# Mutating a minibinder against a DUF2493 domain-containing protein

The target was a DUF2493 domain-containing protein from Schitoviridae.

Target sequence: MKLIIAGGRDFTNTEYMMESLVSLLNQGLIPDSPVLVCGMARGADLTAHDLWSKYGMEIIEVPADWATLGRSAGHIRNAKMGKLADACVAFWDGKSSGTKGMIDYMNKAGKPCWVFNY

Starting binder sequence: NNSPSDDSPEGRSAASRASRLLEAYATILRLQKENPEEGEFTLLDALFAALSEETEQLLPHAGRRARRRHRRELRELRREYREFMRELQ

Computed backbone of the complex, before any changes:
Amino acid sequence: MKLIIAGGRDFTNTEYMMESLVSLLNQGLIPDSPVLVCGMARGADLTAHDLWSKYGMEIIEVPADWATLGRSAGHIRNAKMGKLADACVAFWDGKSSGTKGMIDYMNKAGKPCWVFNY
Amino acid sequence: NNSPSDDSPEGRSAASRASRLLEAYATILRLQKENPEEGEFTLLDALFAALSEETEQLLPHAGRRARRRHRRELRELRREYREFMRELQ
Repeated sequence: MKLIIAGGRDFTNTEYMMESLVSLLNQGLIPDSPVLVCGMARGADLTAHDLWSKYGMEIIEVPADWATLGRSAGHIRNAKMGKLADACVAFWDGKSSGTKGMIDYMNKAGKPCWVFNY
Repeated sequence: NNSPSDDSPEGRSAASRASRLLEAYATILRLQKENPEEGEFTLLDALFAALSEETEQLLPHAGRRARRRHRRELRELRREYREFMRELQ
């Protein structure tokens, strides 16, 4: 399974991320060996990246091309991730439009998206 | 304000967070035990190690009574894990 872990740029709560992942594993909703699809943003993206890389788990990096695409880079990167991934875990403060855009993409695509509010 | 006082908001918050992390740790151990042929759980193994580290770092910030209780719980869960891993050999 290719899994997006995304969320707010202010989200660095590794404890909550781990607890959320344990909950999904316990429900049988994600497998034990998901490949991280990472947008390389600050916050939730890099928090998940640190966890995956520390323990040698596979990562697919999908950075935004701000230099070439400007303000369009973020939503283009999110669309690339949504096409590639099978599911999404999102940490959302109820306000971030970038996180909302990722959630909306997955819902429109008919792909699982589990939202953990903070 | 990371105070070790049992009665401070910070001490109570740290104790509550430690309790949740220990619960998650016990859940991971149970999942590994329920499927021993699948003992090569990459994410389960990572979370097991990461939860143990986070709990150790959190305990000094909890109040004295909560810290002592949670250290005992962590030692017991670690003992169960070592015993389980030995059985897989």

All structures and binding outcomes described here were predicted by computation, and none came from an experiment.

## Candidate 1: R17K/F41R

Should the binder carry R17K/F41R, the prediction ran, its affinity would fall sharply. R17, on helix 1, had formed a salt bridge with target E15, while the loop residue F41 had no consistent partner. Lysine kept the charge, but the complex could not be modelled reliably, so the cause stayed open.

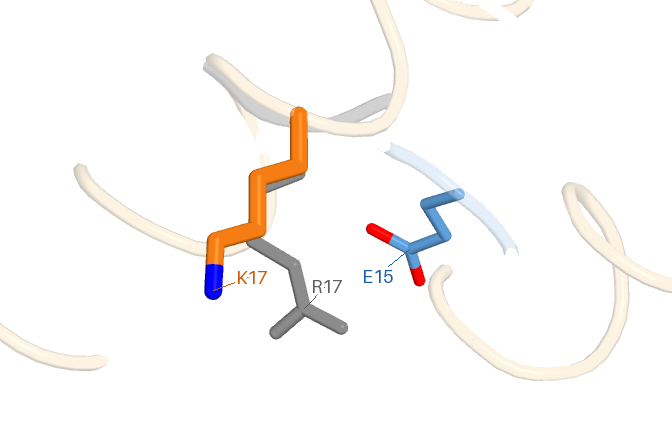
R17K beside target E15, overlaid on the parent pose, with the old side chain gray, the new one orange and the target blue. In every panel, a dashed line is a polar contact in that particular model; the text follows the consensus of the predictions, so the two can differ.

## Candidate 2: L31Q/F41V

The effect of L31Q/F41V on predicted binding, judged against the parent sequence, was a large reduction. L31 on helix 1 had rested against target L25 and N26, and the mutant found no convincing pose. A polar amide may suit the target leucine poorly, though losing the loop's aromatic ring could also have mattered.

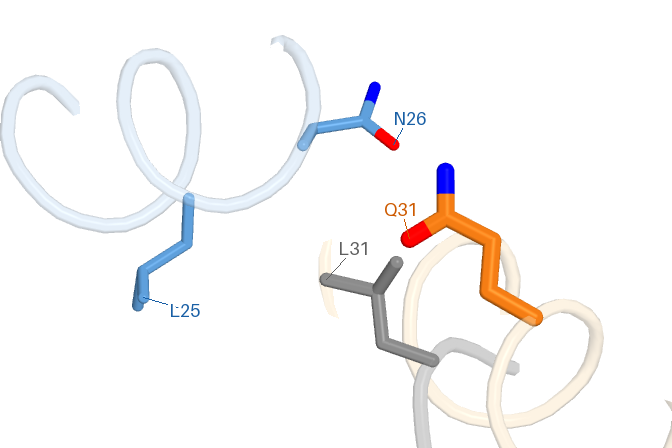
L31Q overlaid on the parent pose, with target L25 and N26.

## Candidate 3: L43F/L51M

Incorporating L43F/L51M reduced predicted affinity. On helix 2, L43 had nestled among target L25, P34, W52 and M57, with a backbone-to-backbone hydrogen bond to target D32, while L51 lay against target M18. The new contacts were uncertain, but phenylalanine may have been too bulky for that pocket.

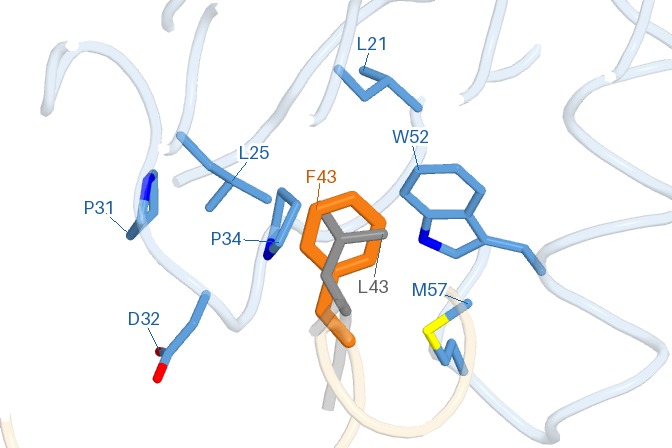
L43F among target L25, D32, P34, W52 and M57.

## Candidate 4: I28E/L43I

With I28E/L43I, the binder's affinity was expected to fall steeply, and no dependable pose emerged. I28E put a charge where helix 1 had met hydrophobic target V22, and L43I moved a side-chain branch next to the backbone that bonded to target D32. Either could have been costly.

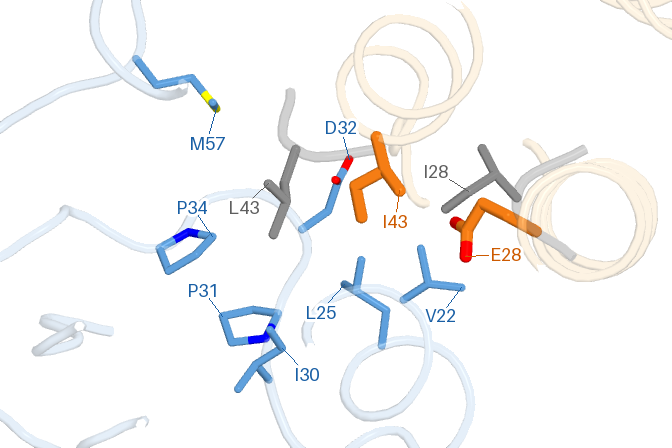
L43I and I28E overlaid on the parent pose, with target V22, L25, D32, P34 and M57.

## Candidate 5: S13D/L51M

The computed effect of S13D/L51M on binding was roughly neutral, so the parent sequence stayed. Position 13 on helix 1 made no lasting target contact as either residue. M51 kept leucine's contact with target M18 and also reached E19 and V22, but the wider footprint brought this pair no net gain.

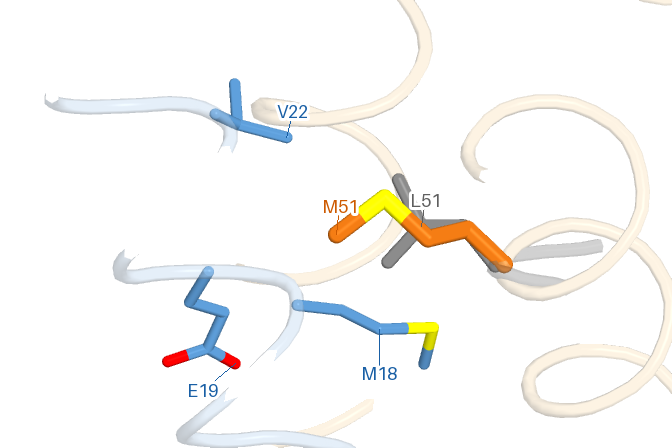
L51M with target M18, E19 and V22.

## Candidate 6: L43Y/A50R

Introducing L43Y/A50R cut predicted affinity severely and left the binding mode unresolved. Tyrosine brought a large ring and a hydroxyl to L43's hydrophobic pocket. Farther along helix 2, arginine replaced an alanine that had sat against target Y55 and hydrogen-bonded to it through the backbone. Crowding was plausible at both sites.

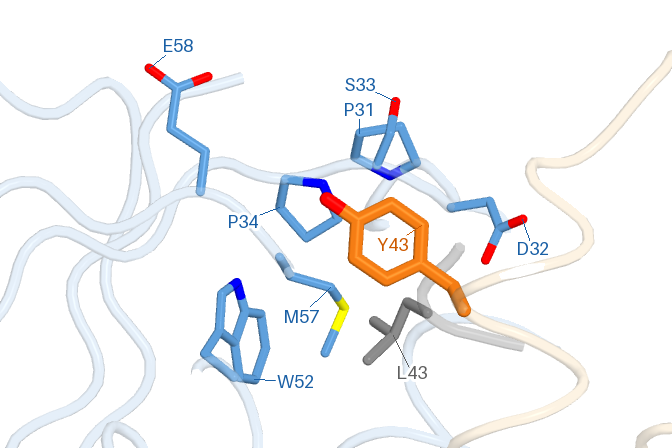
L43Y overlaid on the parent pose, with target D32, P34, W52 and M57.

## Candidate 7: A24V/E53W

A binder carrying A24V/E53W was predicted to bind far more weakly, and it could not be placed with confidence. A24 on helix 1 had touched target V22, perhaps leaving little room for valine. On helix 2, tryptophan removed the carboxylate through which E53 had paired with target K54.

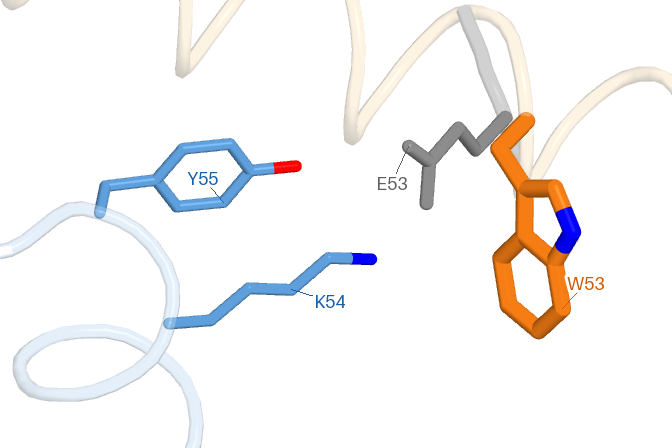
E53W overlaid on the parent pose, with target K54 and Y55.

## Candidate 8: L43A/L51Q

Against the parent sequence, the modelled effect of L43A/L51Q was a large loss of binding, without a trustworthy pose. Alanine probably left the pocket around target L25 and W52 underfilled, while glutamine offered target M18 a polar neighbour in place of leucine.

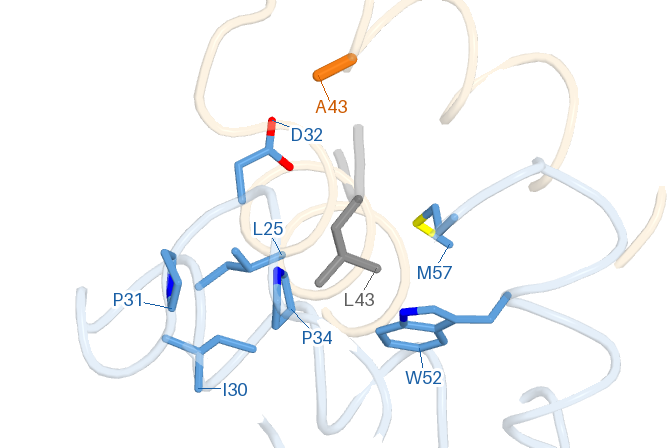
L43A overlaid on the parent pose, with target L25, D32, P34, W52 and M57.

## Candidate 9: R30T/L47I

Incorporating R30T/L47I greatly lowered predicted affinity. R30 on helix 1 had hydrogen-bonded to target N26, and L47 on helix 2 had packed against target M18 and L21. Threonine may have been too short or isoleucine the wrong shape, but the model was too uncertain to say.

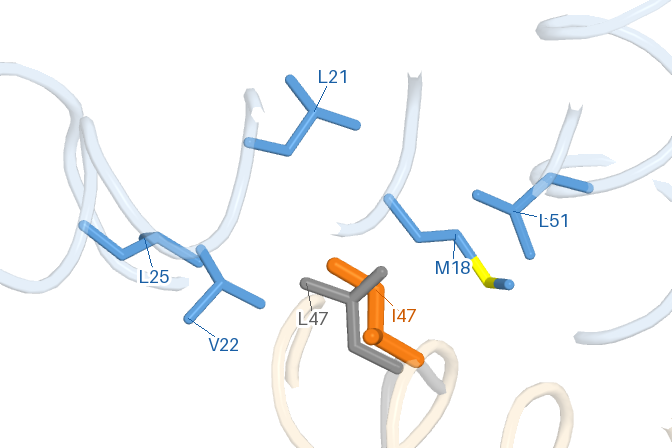
L47I with target M18, L21, V22, L25 and L51.

## Candidate 10: R17L/A50S

With R17L/A50S in the binder, affinity was expected to fall. L17 only grazed target E15 and E19, and the salt bridge to E15 was gone. S50 still hydrogen-bonded to target Y55 but packed against target M18 instead. The lost charge pair seemed the likelier cause, although neither mutation was tested alone.

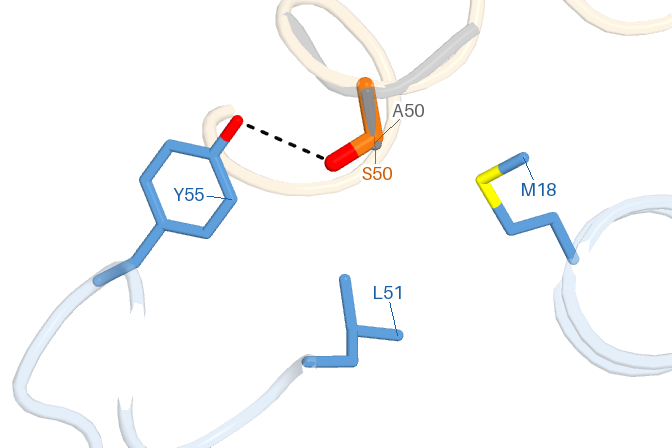
A50S with target M18, L51 and Y55.

## Candidate 11: F41Y/E54D

The effect of F41Y/E54D on computed binding was a steep decline, with no settled pose. E54 on helix 2 had leaned on target M18, close to the like charge of target E15. Aspartate kept that charge with less chain for packing, and tyrosine added a hydroxyl to the loop. Neither obviously explained so large a loss.

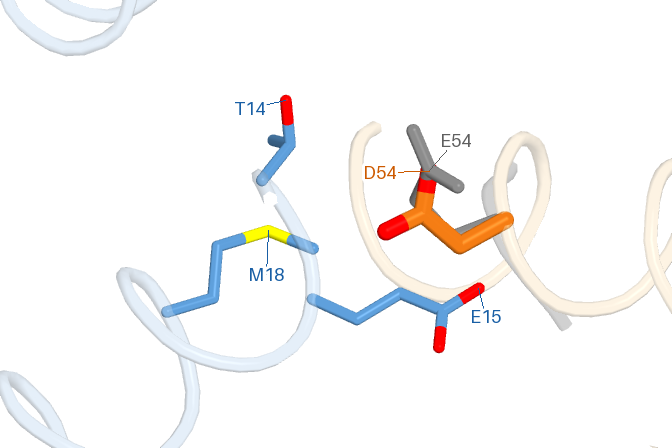
E54D overlaid on the parent pose, with target T14, E15 and M18.

## Candidate 12: R30E/E53R

Introducing R30E/E53R weakened predicted binding greatly, leaving no reliable complex. Both mutations reversed a charge. One removed the arginine that had hydrogen-bonded to target N26, and the other presumably turned attraction to target K54 into repulsion.

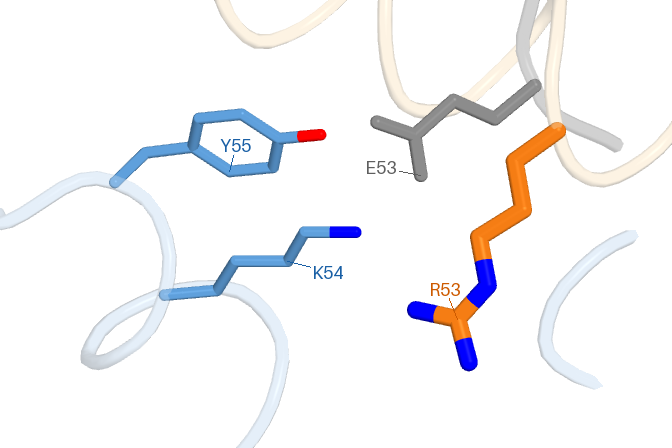
E53R overlaid on the parent pose, with target K54 and Y55.

## Candidate 13: E38P/E40K

Should the binder carry E38P/E40K, its affinity was predicted to rise, and this became the parent sequence. Neither loop glutamate had held on to the target. P38 did not either, and K40 merely brushed target S33. The contacts explained little, but proline may have stiffened the loop, and less negative charge may have suited nearby target D32.

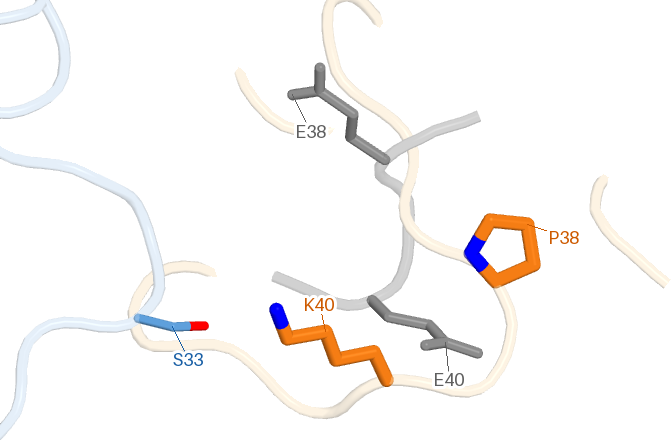
E40K and E38P with target S33.

## Candidate 14: L47F/E53K

Judged against the new parent sequence, L47F/E53K brought a large drop in predicted binding and no credible pose. Phenylalanine may have overfilled leucine's place against target M18 and L21. Lysine, like the earlier replacements of binder E53, could not form the salt bridge with target K54.

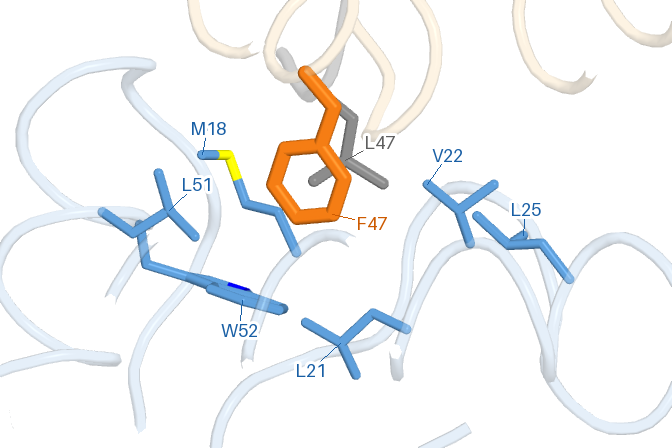
L47F with target M18, L21, V22, L25, L51 and W52.

## Candidate 15: E37S/L51M

Incorporating E37S/L51M boosted predicted affinity, and both mutations were carried forward. In the loop, E37 had sat near the like charge of target D32. S37 hydrogen-bonded to that aspartate instead, and binder K40 gained a salt bridge to it.

M51 again extended from target M18 to E19 and V22, while binder L21 lost touch with target E19. Since L51M had appeared in a neutral pair, relieving the loop's repulsion was the more plausible explanation, though an unproven one.

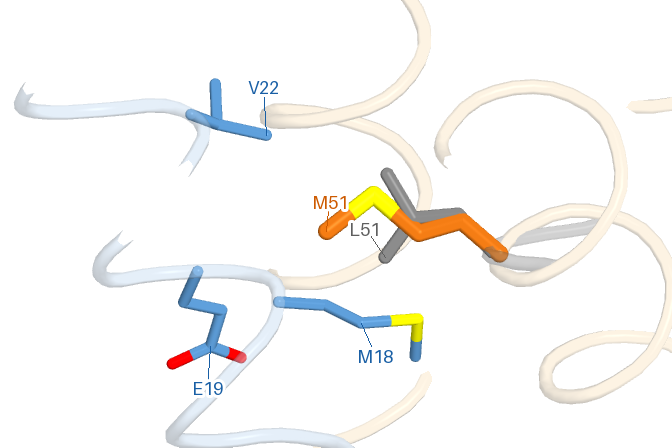
L51M against target M18, E19 and V22.

## Candidate 16: F41W/L47Y

With F41W/L47Y, the binder's affinity was expected to drop sharply, and its placement became uncertain. In this parent sequence F41 lay against target Y55, so tryptophan may have disturbed a direct contact. Tyrosine brought bulk and polarity to L47's site beside target M18 and L21, which seemed to prefer leucine's shape.

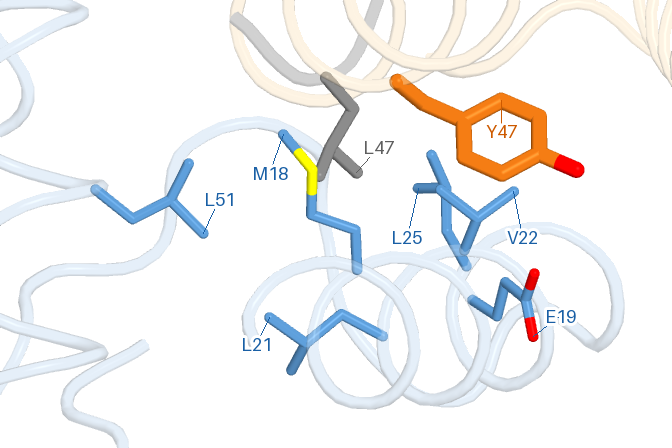
L47Y overlaid on the parent pose, with target M18, L21, V22 and L25.

## Candidate 17: I28V/Q32M

The effect of I28V/Q32M on modelled binding was an improvement, and both helix 1 mutations joined the parent sequence. The smaller V28 kept the hydrophobic contact with target V22, and position 32 had no regular target partner before or after. Binder M51 lost its contact with target E19. None of this clearly accounted for the gain.

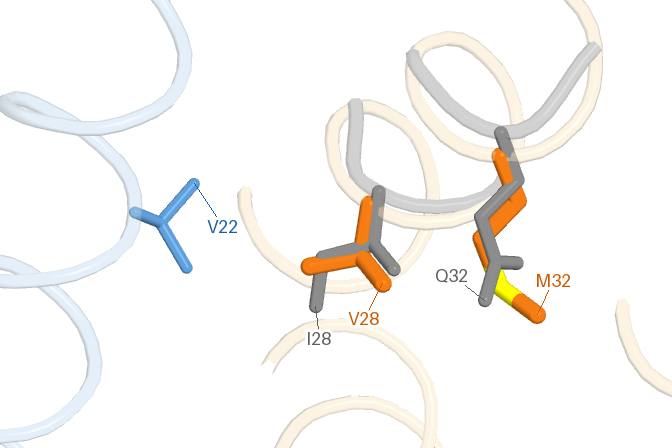
I28V and Q32M with target V22.

## Candidate 18: S13D/Y25M

Incorporating S13D/Y25M raised predicted affinity greatly, and the pair was kept. Neither helix 1 position engaged the target consistently with either side chain, so the benefit may have come through the binder's own fold. S13D had earlier been part of a neutral pair, which hinted at Y25M, but the background had since changed.

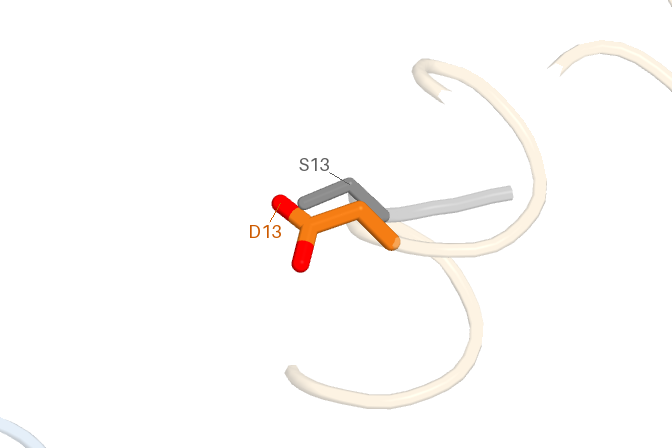
S13D, with no target residue near enough to draw.

## Candidate 19: A50V/M51F

A binder carrying A50V/M51F was predicted to lose affinity, so the parent sequence stood. V50 touched target M18 and Y55 but lacked alanine's backbone hydrogen bond to Y55. F51 added target E19 to methionine's contacts with M18 and V22, and binder R20 gained a salt bridge to target E15.

However, binder A24, L47 and E54 lost their packing against target V22, L21 and E15, respectively. The larger side chains may have wedged the surfaces apart.

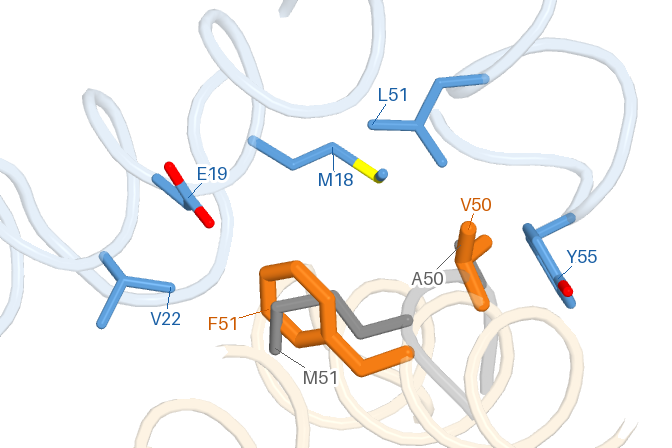
A50V and M51F with target M18, E19, V22, L51 and Y55.

## The final design

The best design was candidate 18, carrying S13D/Y25M/I28V/Q32M/E37S/E38P/E40K/L51M. It was predicted to bind far better than the starting binder, with a confidently modelled interface.

Final binder sequence: NNSPSDDSPEGRDAASRASRLLEAMATVLRLMKENPSPGKFTLLDALFAAMSEETEQLLPHAGRRARRRHRRELRELRREYREFMRELQ

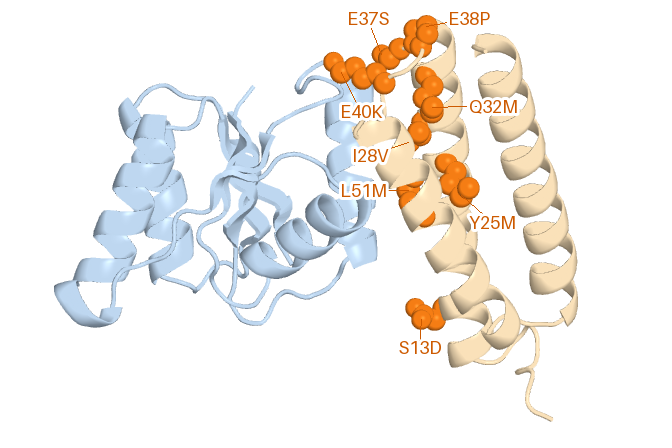
The final complex, with the target pale blue, the binder pale orange and side chains that differ from the start as orange spheres.

## What this target wants from a binder

The predictions favored a closely fitted aliphatic core on the binder: leucine at 43 for the pocket of target L25, P34, W52 and M57, leucine at 47 against target M18 and L21, and leucine at 31 against target L25. Valine or isoleucine suited position 28, and methionine or leucine suited 51. Alanines at 24 and 50 allowed a close approach to target V22 and Y55, and binder F41 also came to rest on that tyrosine.

Around this core, they favored complementary polar partners, with binder R17 and R20 facing target E15 and E19, binder R30 facing target N26, and binder E53 facing target K54. Near target D32 they preferred a less acidic loop offering serine and lysine.

Candidates fared worse when they reshaped the leucines at 43 or 47, enlarged the alanines, made the core polar or gave up the salt bridges at 17 or 53. Because mutations always came in pairs, these preferences remained inferences. The predicted gains came with the core largely preserved, and the largest came from positions with no steady hold on the target.